The target is the bacterial reactive intermediate deaminase TdcF: MKREVVRVEPISTWLERWKAPASVVTCAGNMVFVSGLPPFDPATGEIAAGASIERQSELVMEQLKLCLVTAGASLDSVMKCNVFCTSAKHFATFNAVYARYFPKDPPTRIFVCIPEWTGPFDVEIDCIAMV

The starting antibody Fv, with heavy (HC) and light (LC) chains each numbered sequentially, is: VH: EVQLVQSGAEVKKPGASVKVSCKASGYDFEYSSMYWVRQAPGQGLEWIGEINVYNRKANFNEKFKSRATLTVDTSTSTAYLELSSLRSEDTAVYYCARAYDDPYWGQGTLVTVSS VL: DIQMTQSPSSLSASVGDRVTITCKASQNIYYSLAWFQQKPGKAPKGLIRSADKLASGVPSRFSGSGSGTDFTLTISSLQPEDFATYYCQQDFTTPRTFGQGTKVEIK

Predicted complex (target, then binder):
Amino acid sequence: MKREVVRVEPISTWLERWKAPASVVTCAGNMVFVSGLPPFDPATGEIAAGASIERQSELVMEQLKLCLVTAGASLDSVMKCNVFCTSAKHFATFNAVYARYFPKDPPTRIFVCIPEWTGPFDVEIDCIAMV
Amino acid sequence: EVQLVQSGAEVKKPGASVKVSCKASGYDFEYSSMYWVRQAPGQGLEWIGEINVYNRKANFNEKFKSRATLTVDTSTSTAYLELSSLRSEDTAVYYCARAYDDPYWGQGTLVTVSS
Amino acid sequence: DIQMTQSPSSLSASVGDRVTITCKASQNIYYSLAWFQQKPGKAPKGLIRSADKLASGVPSRFSGSGSGTDFTLTISSLQPEDFATYYCQQDFTTPRTFGQGTKVEIK
């Protein structure tokens, strides 16, 4: 297998500062894997601690889009998204934002609520896409 | 109920330093960020900087970067702004506010810099 | 730095009037725009977040609209307690910047 790591700046640098032992994007063949990422504030490179669910959702979706484009993919080529949140009460707000990025024929998805989280944020998404 | 309570008014001479406190209550202080903003008499609002409480990382308006220090004490849920090398034009009301588009501001701290 | 320009800088209105204040950003800030109200001698108070989301406890006569570079705060029926100065603020980039303010006065 020829797994390649794709750096997505500035996110790759921010993830390294956060000390997460993960690559932002990996590719093999025509498959693209995008990491789940905290909602970084693009102005500072810090997690947008205290931001609204709508703002956090927008941030993670914009990061996903940037990662896909950098890897030569697009939102239209996404096969699967995994969505994690801190509470089921965020479902409607997240979906309203998410639908703006997948307006028709959305990819397969799981939406899961977890009881604990390792950082100051409420929403995270990863995906698998093809080129 | 979210509250941000700031320390009292200060009078300082040029060249001195001032440290303004902002005690937070009613929310998860450790999982938040805090803005600091000032307003000179008769003037508009000017962002000084912000601190991410979780990791203590601060970001500053370049105008203040060499003279301002932002810190937090999570055991007392208190944020601090220290501004050094004060000048008369630093006379203003200093506010803390929860970061991003949050409706909660402190009551303000008047800092007067005069000879 | 992103410059925020409000119009008008002041206005006079009567109770019951519809009031519109605009805010223009020097570059695209998407929806990263908040509106604040400040009465004399008081701290600013948040009204609108993310361009059009009403803050908790704010009366429904306040509304926000716009995206990109052009934003509007509307008060549908002005009340006596609404005479104040209004500020827009962007938080899309650092430094976070405010408009110069719009003073709403009684006619």
């Amino acid at each position: 297998m020829k797994r390649e790591v794709v750096r997505v700046e500035p996110i790759s640098t921010w993830l390294e500062r956060w000390k997460a032992p993960a690559s932002v994007v990996t590719c093999a063949g025509n498959m693209v894997f995008v990491s789940g990422l905290p909602p970084f504030d693009p102005a500072t490179g810090e997690i947008a601690a205290g931001a609204s669910i709508e703002r956090q959702s927008e941030l993670v979706m914009e990061q996903l889009k940037l990662c896909l484009v950098t890897a030569g993919a697009s939102l239209d080529s996404v096969m699967k998204c995994n969505v994690f949140c801190t509470s089921a009460k965020h479902f409607a707000t997240f979906n309203a934002v998410y639908a703006r990025y997948f307006p028709k024929d959305p990819p397969t998805r799981i939406f899961v609520c977890i009881p604990e989280w390792t950082g100051p944020f409420d929403v995270e998404i990863d995906c698998i896409a093809m080129v | 109920e979210v509250q941000l309570v700031q320390s009292g008014a200060e009078v300082k001479k040029p060249g001195a330093s001032v440290k303004v406190s902002c005690k937070a209550s009613g929310y998860d202080f450790e999982y938040s960020s805090m803005y600091w903003v000032r307003q000179a008499p008769g003037q508009g609002l000017e962002w000084i900087g912000e601190i991410n409480v979780y990791n203590r990382k601060a970001n500053f308006n370049e105008k203040f970067k060499s003279r301002a220090t932002l810190t937090v004490d999570t055991s007392t849920s208190t944020a601090y702004l220290e501004l050094s090398s004060l000048r008369s034009e630093d006379t203003a009301v200093y506010y803390c506010a929860r970061a991003y588009d949050d409706p909660y501001w402190g009551q303000g701290t008047l800092v007067t810099v005069s000879s | 730095d992103i410059q925020m320009t409000q119009s008008p800088s002041s206005l006079s209105a009567s109770v019951g009037d519809r009031v519109t204040i605009t805010c223009k950003a020097s570059q695209n800030i998407y929806y990263s725009l908040a509106w604040f109200q400040q009465k004399p001698g008081k701290a600013p108070k948040g009204l609108i977040r993310s361009a059009d989301k009403l803050a908790s406890g704010v009366p429904s006569r306040f509304s926000g609209s716009g995206s990109g570079t052009d934003f509007t705060l509307t008060i549908s029926s002005l009340q006596p307690e609404d005479f104040a100065t209004y500020y827009c603020q962007q938080d899309f980039t650092t430094p976070r910047t405010f408009g110069q303010g719009t003073k709403v006065e009684i006619k």

Every structure and every statement about binding here comes from computation, not measurement.

The first candidate, HC Tyr100Ala, is less likely to bind than the starting design, by the model. In CDR-H3, the tyrosine hydrogen-bonds to the target's Asp41 and lies against that residue, Ala48 and Ala51. Alanine has neither the reach nor the hydroxyl for this, which probably explains why the model cannot settle on a placement for the antibody.

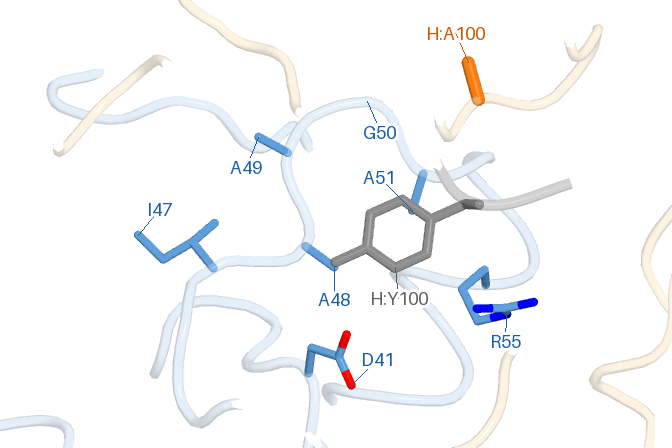
HC Tyr100Ala laid onto the earlier pose near target Asp41, Ala48 and Ala51, with the old side chain gray, the new one orange and target residues blue. Each close-up shows one of several predicted models, with close polar atoms joined by dashes; some don't hold up in repeat predictions, and the text doesn't count them.

LC Arg96Ile, in CDR-L3, also scores below the starting design. The arginine forms a salt bridge with the target's Asp41, which an uncharged, branched side chain cannot replace. No reliable complex emerges, suggesting that this charge pair helps hold the antibody in position.

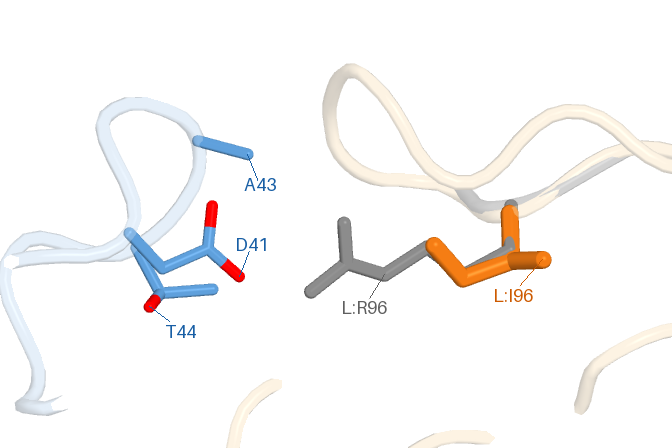
LC Arg96Ile laid onto the earlier pose, with target Asp41, Ala43 and Thr44.

With HC Asn55Val, predicted affinity is lower than at the start. This CDR-H2 asparagine hydrogen-bonds to the target's Glu46. Valine is similar in size but offers the carboxylate no donor, a plausible reason for the loss, although the modelled arrangement is too uncertain to show what valine does instead.

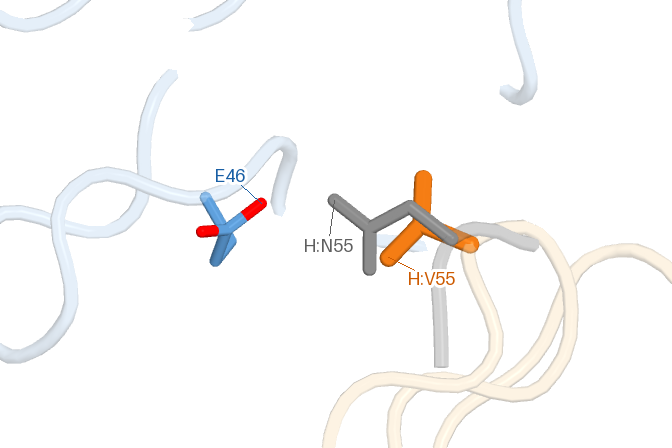
HC Asn55Val beside target Glu46.

HC Tyr54Trp is expected to be a stronger binder than the starting design. The CDR-H2 tyrosine hydrogen-bonds to the backbone of the target's Thr118 and rests on Gly119 and Pro120. Tryptophan gives up the bond but keeps both surface contacts, and HC Ser33 gains a hydrogen bond to the backbone of target Ala49. The broader ring may suit the exposed backbone and proline better, or it may help by shifting the neighboring loops. This becomes the best design so far.

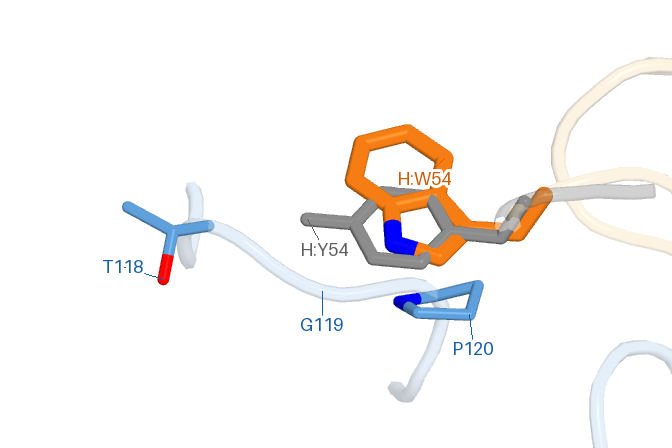
HC Tyr54Trp with target Thr118, Gly119 and Pro120.

On that background, LC Arg96Leu scores far below the best design so far. The salt bridge to the target's Asp41 is again removed, and again the antibody has no dependable placement. Leucine is shaped differently from isoleucine, so their shared lack of charge is the likelier problem.

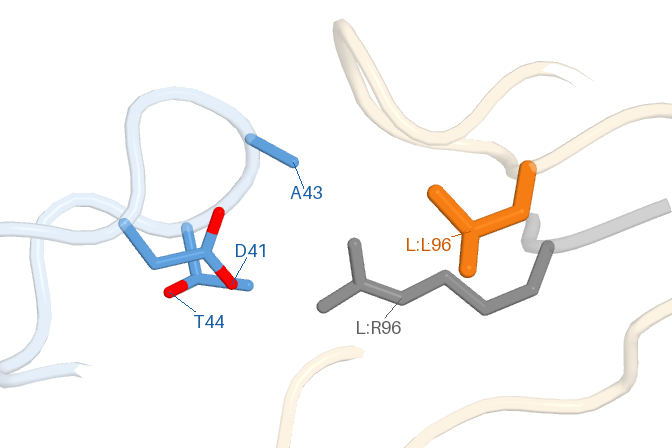
LC Arg96Leu with target Asp41, Ala43 and Thr44.

HC Tyr31Ser makes binding much less likely, by the model, and is set aside. The CDR-H1 tyrosine covers the target's Gly119 and Pro120, alongside HC Trp54. Serine retains a hydroxyl but is probably too short to reach this loop, and the resulting complex is poorly defined.

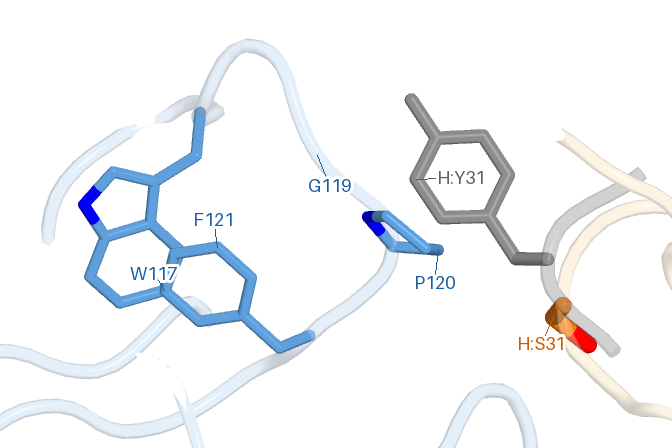
HC Tyr31Ser laid onto the earlier pose, with target Trp117, Gly119, Pro120 and Phe121.

LC Phe92Tyr leaves predicted affinity about where it stands. Both rings only graze the target's Ala43 from CDR-L3, and the added hydroxyl finds no partner. The best design so far keeps phenylalanine.

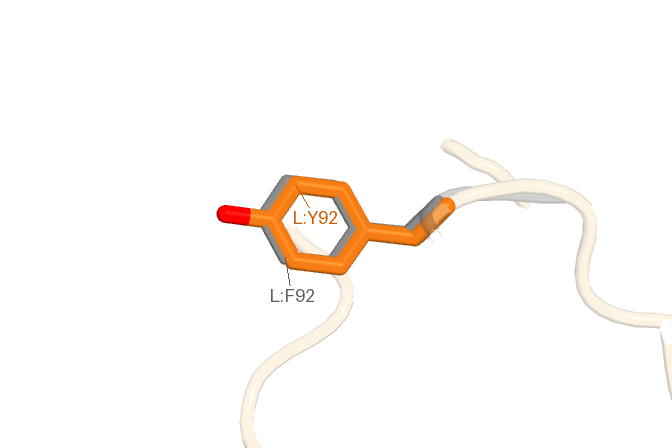
LC Phe92Tyr, with no target residue near enough to be drawn.

A candidate combining HC Ser33Ala, HC Asn52Asp and LC Asp91Leu is expected to be a far weaker binder and is not kept. Beforehand, HC Ser33 binds the backbone of the target's Ala49 through both its main chain and its hydroxyl, HC Asn52 hydrogen-bonds to the backbone of target Ile47, and LC Asp91 pairs with target Arg55. The edits remove a hydroxyl, exchange an amide for an acid and delete a negative charge. Any of these could matter, and with no trustworthy structure for the combination, the loss cannot be assigned to one.

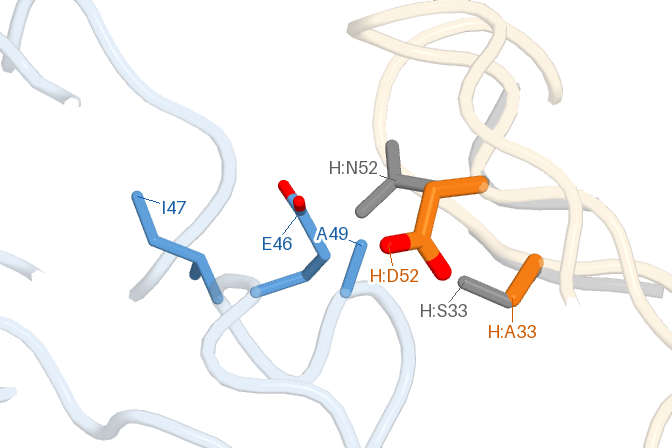
HC Asn52Asp and HC Ser33Ala laid onto the earlier pose, with target Glu46, Ile47 and Ala49.

LC Ser32Tyr scores above the best design so far and is carried forward. From CDR-L1, serine hardly reaches Arg55, on a helix of the target, whereas tyrosine lies against it. HC Tyr100 now contacts the same arginine. Aromatic rings suit both the aliphatic stem and the flat charged tip of arginine, so the gain plausibly comes from filling the space beside it.

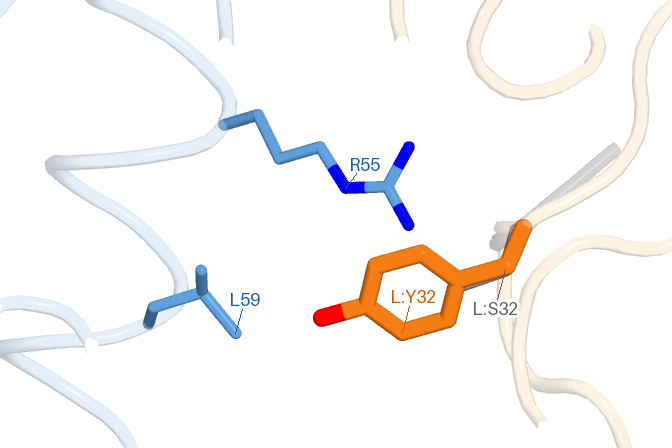
LC Ser32Tyr with target Arg55 and Leu59.

Predicted affinity is higher again with HC Tyr31Arg, which is also retained. At this stage the tyrosine makes a main-chain hydrogen bond with the target's Gly50 and leans on Pro120. Arginine preserves both and adds a hydrogen bond to the backbone of target Gly119. Unlike serine, it is long enough to lie along the proline, and its positive tip may suit the loop's backbone carbonyls.

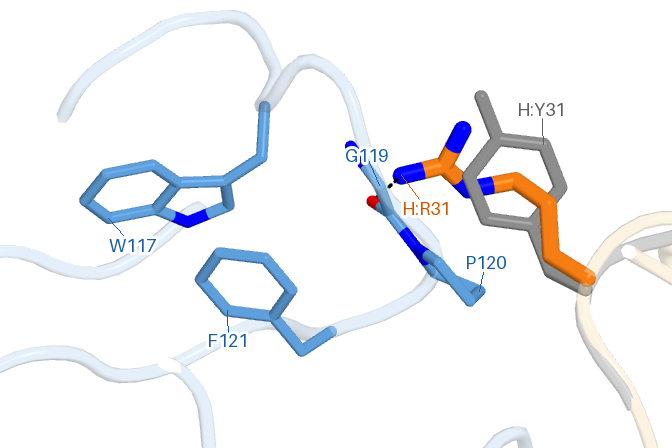
HC Tyr31Arg with target Trp117, Gly119, Pro120 and Phe121.

Together, HC Ser32Leu, HC Tyr100Ala and LC Lys53Asn score far below the best design so far, which stays unchanged. HC Ser32 only skirts the target's Ala49 and Gly50, and LC Lys53 rests against target Glu54. HC Tyr100 does much more, bonding to target Asp41 and touching Ala48, Ala49, Ala51 and Arg55. The model finds no convincing arrangement after the edits. Removing the tyrosine probably contributes, since it was unfavorable alone, but the other edits are not tested separately.

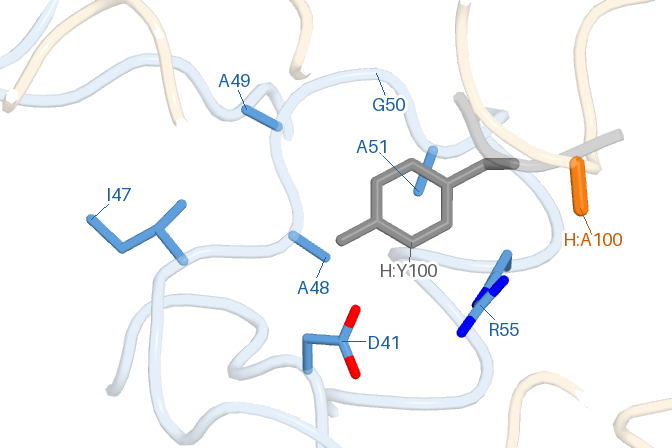
HC Tyr100Ala with target Asp41, Ile47 through Ala51, and Arg55.

HC Ser33Asp is much less likely to bind, by the model, and is dropped. The main-chain hydrogen bond to the target's Ala49 survives, but the serine's side-chain bond gives way to simple contact with that alanine. A hydroxyl can donate to a backbone carbonyl, while a carboxylate cannot and is costly to shield from water. This CDR-H1 site therefore seems to call for a small, neutral donor.

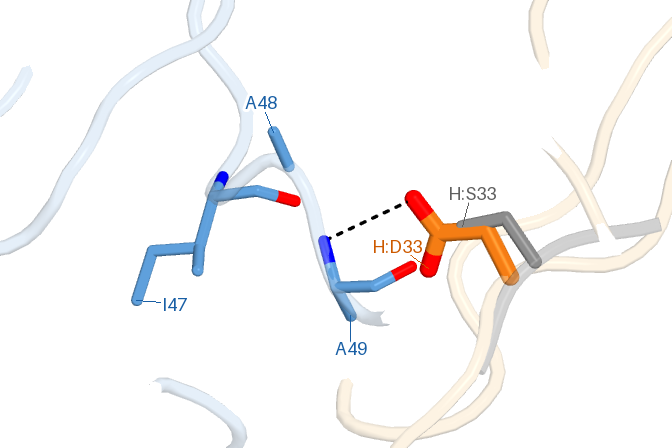
HC Ser33Asp with target Ile47, Ala48 and Ala49.

HC Arg31Lys scores about level with the best design so far, and arginine stays. Lysine maintains the main-chain bond with the target's Gly50 and the contact with Pro120, but loses the bond to Gly119. That bond is thus unlikely to be the main source of arginine's advantage over tyrosine. What the two basic residues share, a long flexible chain with a positive end, is the better explanation.

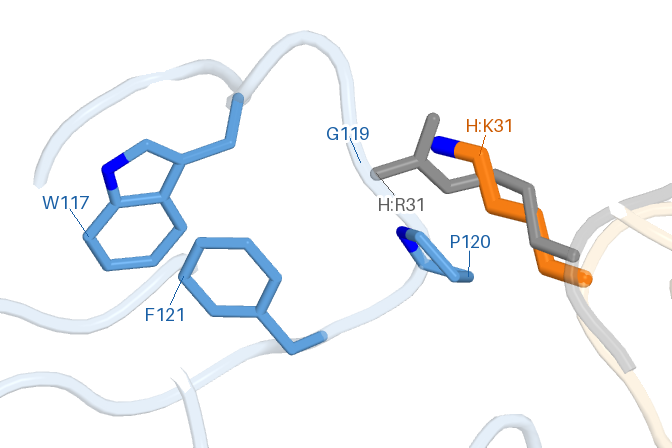
HC Arg31Lys with target Trp117, Gly119, Pro120 and Phe121.

The combination of LC Tyr30Lys, LC Phe92Trp and LC Thr94Leu is expected to be a stronger binder, and all three edits enter the best design so far. LC Tyr30 has no persistent contact, while the lysine just brushes the target's Glu62. In CDR-L3, tryptophan reaches target Pro42, where phenylalanine merely grazed Ala43, and leucine settles against target Ala43 and Thr44, which threonine scarcely met. Larger nonpolar side chains seem to cover this loop more fully, and the lysine may add a weak attraction, but no edit can be credited individually.

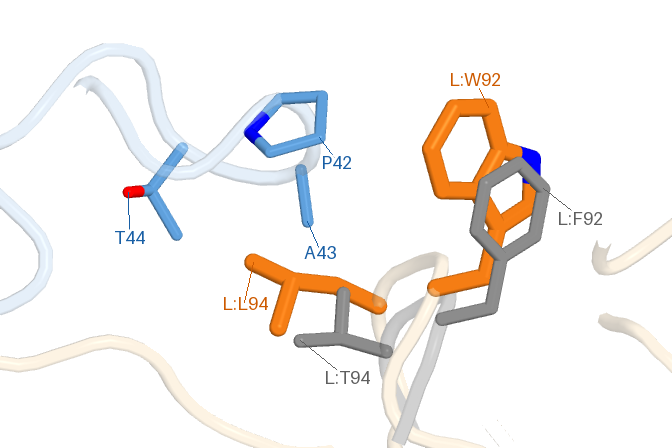
LC Thr94Leu and LC Phe92Trp with target Pro42, Ala43 and Thr44.

For HC Tyr100Lys, predicted affinity is far lower, so tyrosine remains. Lysine replaces the hydrogen bond to the target's Asp41 with a salt bridge and touches Ala48, Gly50 and Ala51. However, it brings a positive charge close to target Arg55, and HC Ser33 loses its main-chain bond with target Ala49. The new salt bridge apparently cannot compensate for the missing ring, the repulsion and the disturbed neighbor.

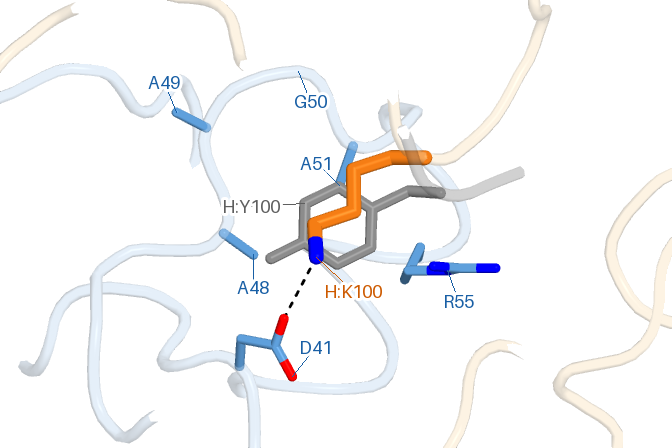
HC Tyr100Lys with target Asp41, Ala48 through Ala51, and Arg55.

LC Arg96Phe scores below the best design so far and is not adopted. The ring meets the target's Ala43, but the salt bridge to Asp41 is gone. Nearby, LC Tyr32 moves from target Arg55 to Pro42, while HC Tyr100 picks up contact with that arginine. As with isoleucine and leucine, a nonpolar side chain appears to be a poor exchange for the charge pair.

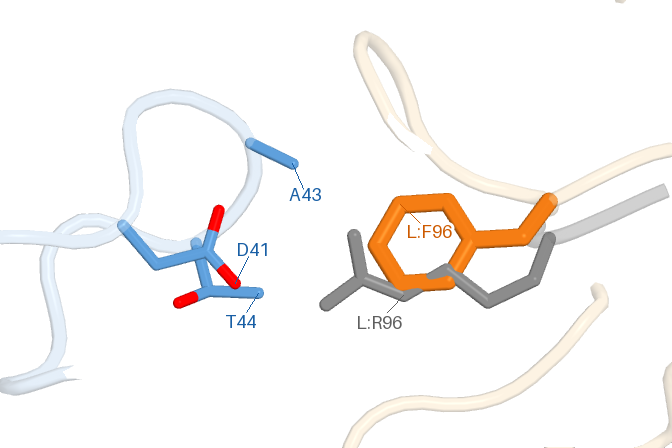
LC Arg96Phe with target Asp41, Ala43 and Thr44.

HC Tyr100Ile is expected to be a much weaker binder than the best design so far. Isoleucine holds no lasting contact, forfeiting the tyrosine's bond to the target's Asp41 and its fit against Ala48, Ala49 and Ala51. The light chain rearranges its contacts: LC Tyr32 meets target Pro42, LC Arg49 meets target Glu54, and LC Ser50 hydrogen-bonds to target Glu58 as LC Tyr31 leaves it. These do not make up the loss, which suggests that hydrophobicity alone is insufficient at this position.

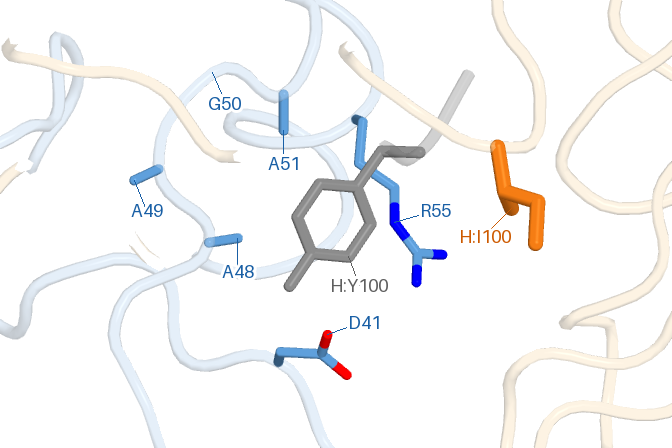
HC Tyr100Ile with target Asp41, Ala48 through Ala51, and Arg55.

The best design overall carries HC Tyr31Arg and Tyr54Trp with LC Tyr30Lys, Ser32Tyr, Phe92Trp and Thr94Leu. It scores far above the starting design, and its interface is modelled with confidence.

Its sequence is: VH: EVQLVQSGAEVKKPGASVKVSCKASGYDFERSSMYWVRQAPGQGLEWIGEINVWNRKANFNEKFKSRATLTVDTSTSTAYLELSSLRSEDTAVYYCARAYDDPYWGQGTLVTVSS VL: DIQMTQSPSSLSASVGDRVTITCKASQNIKYYLAWFQQKPGKAPKGLIRSADKLASGVPSRFSGSGSGTDFTLTISSLQPEDFATYYCQQDWTLPRTFGQGTKVEIK

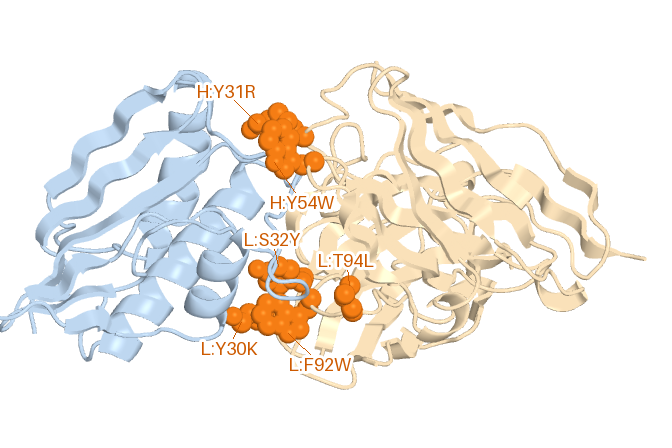
The whole final complex, with the target pale blue, the binder pale orange and side chains that differ from the start shown as orange spheres.

The predictions favor a binder anchored on the target's loop from Asp41 to Ala51. Tyrosine at HC 100 supplies a hydrogen bond to Asp41 and a broad face for the nearby alanines, while arginine at LC 96 supplies the opposite charge. Neutral donors suit the rest of this loop, with HC Ser33 at the backbone of target Ala49 and HC Asn55 at target Glu46. HC Asn52 bonds to the backbone of target Ile47 and LC Asp91 pairs with target Arg55, though neither is tested alone.

Around that core, the model prefers tryptophan at HC 54 and a long basic residue at HC 31 over the target's Gly119 and Pro120, and tyrosine at LC 32 against target Arg55. Tryptophan at LC 92 and leucine at LC 94, covering target Pro42 to Thr44, are favored as a set with lysine at LC 30. The predictions argue against replacing the ring at HC 100, even to gain a salt bridge, against nonpolar residues at LC 96 or valine at HC 55, against a short side chain at HC 31, and against an acid at HC 33.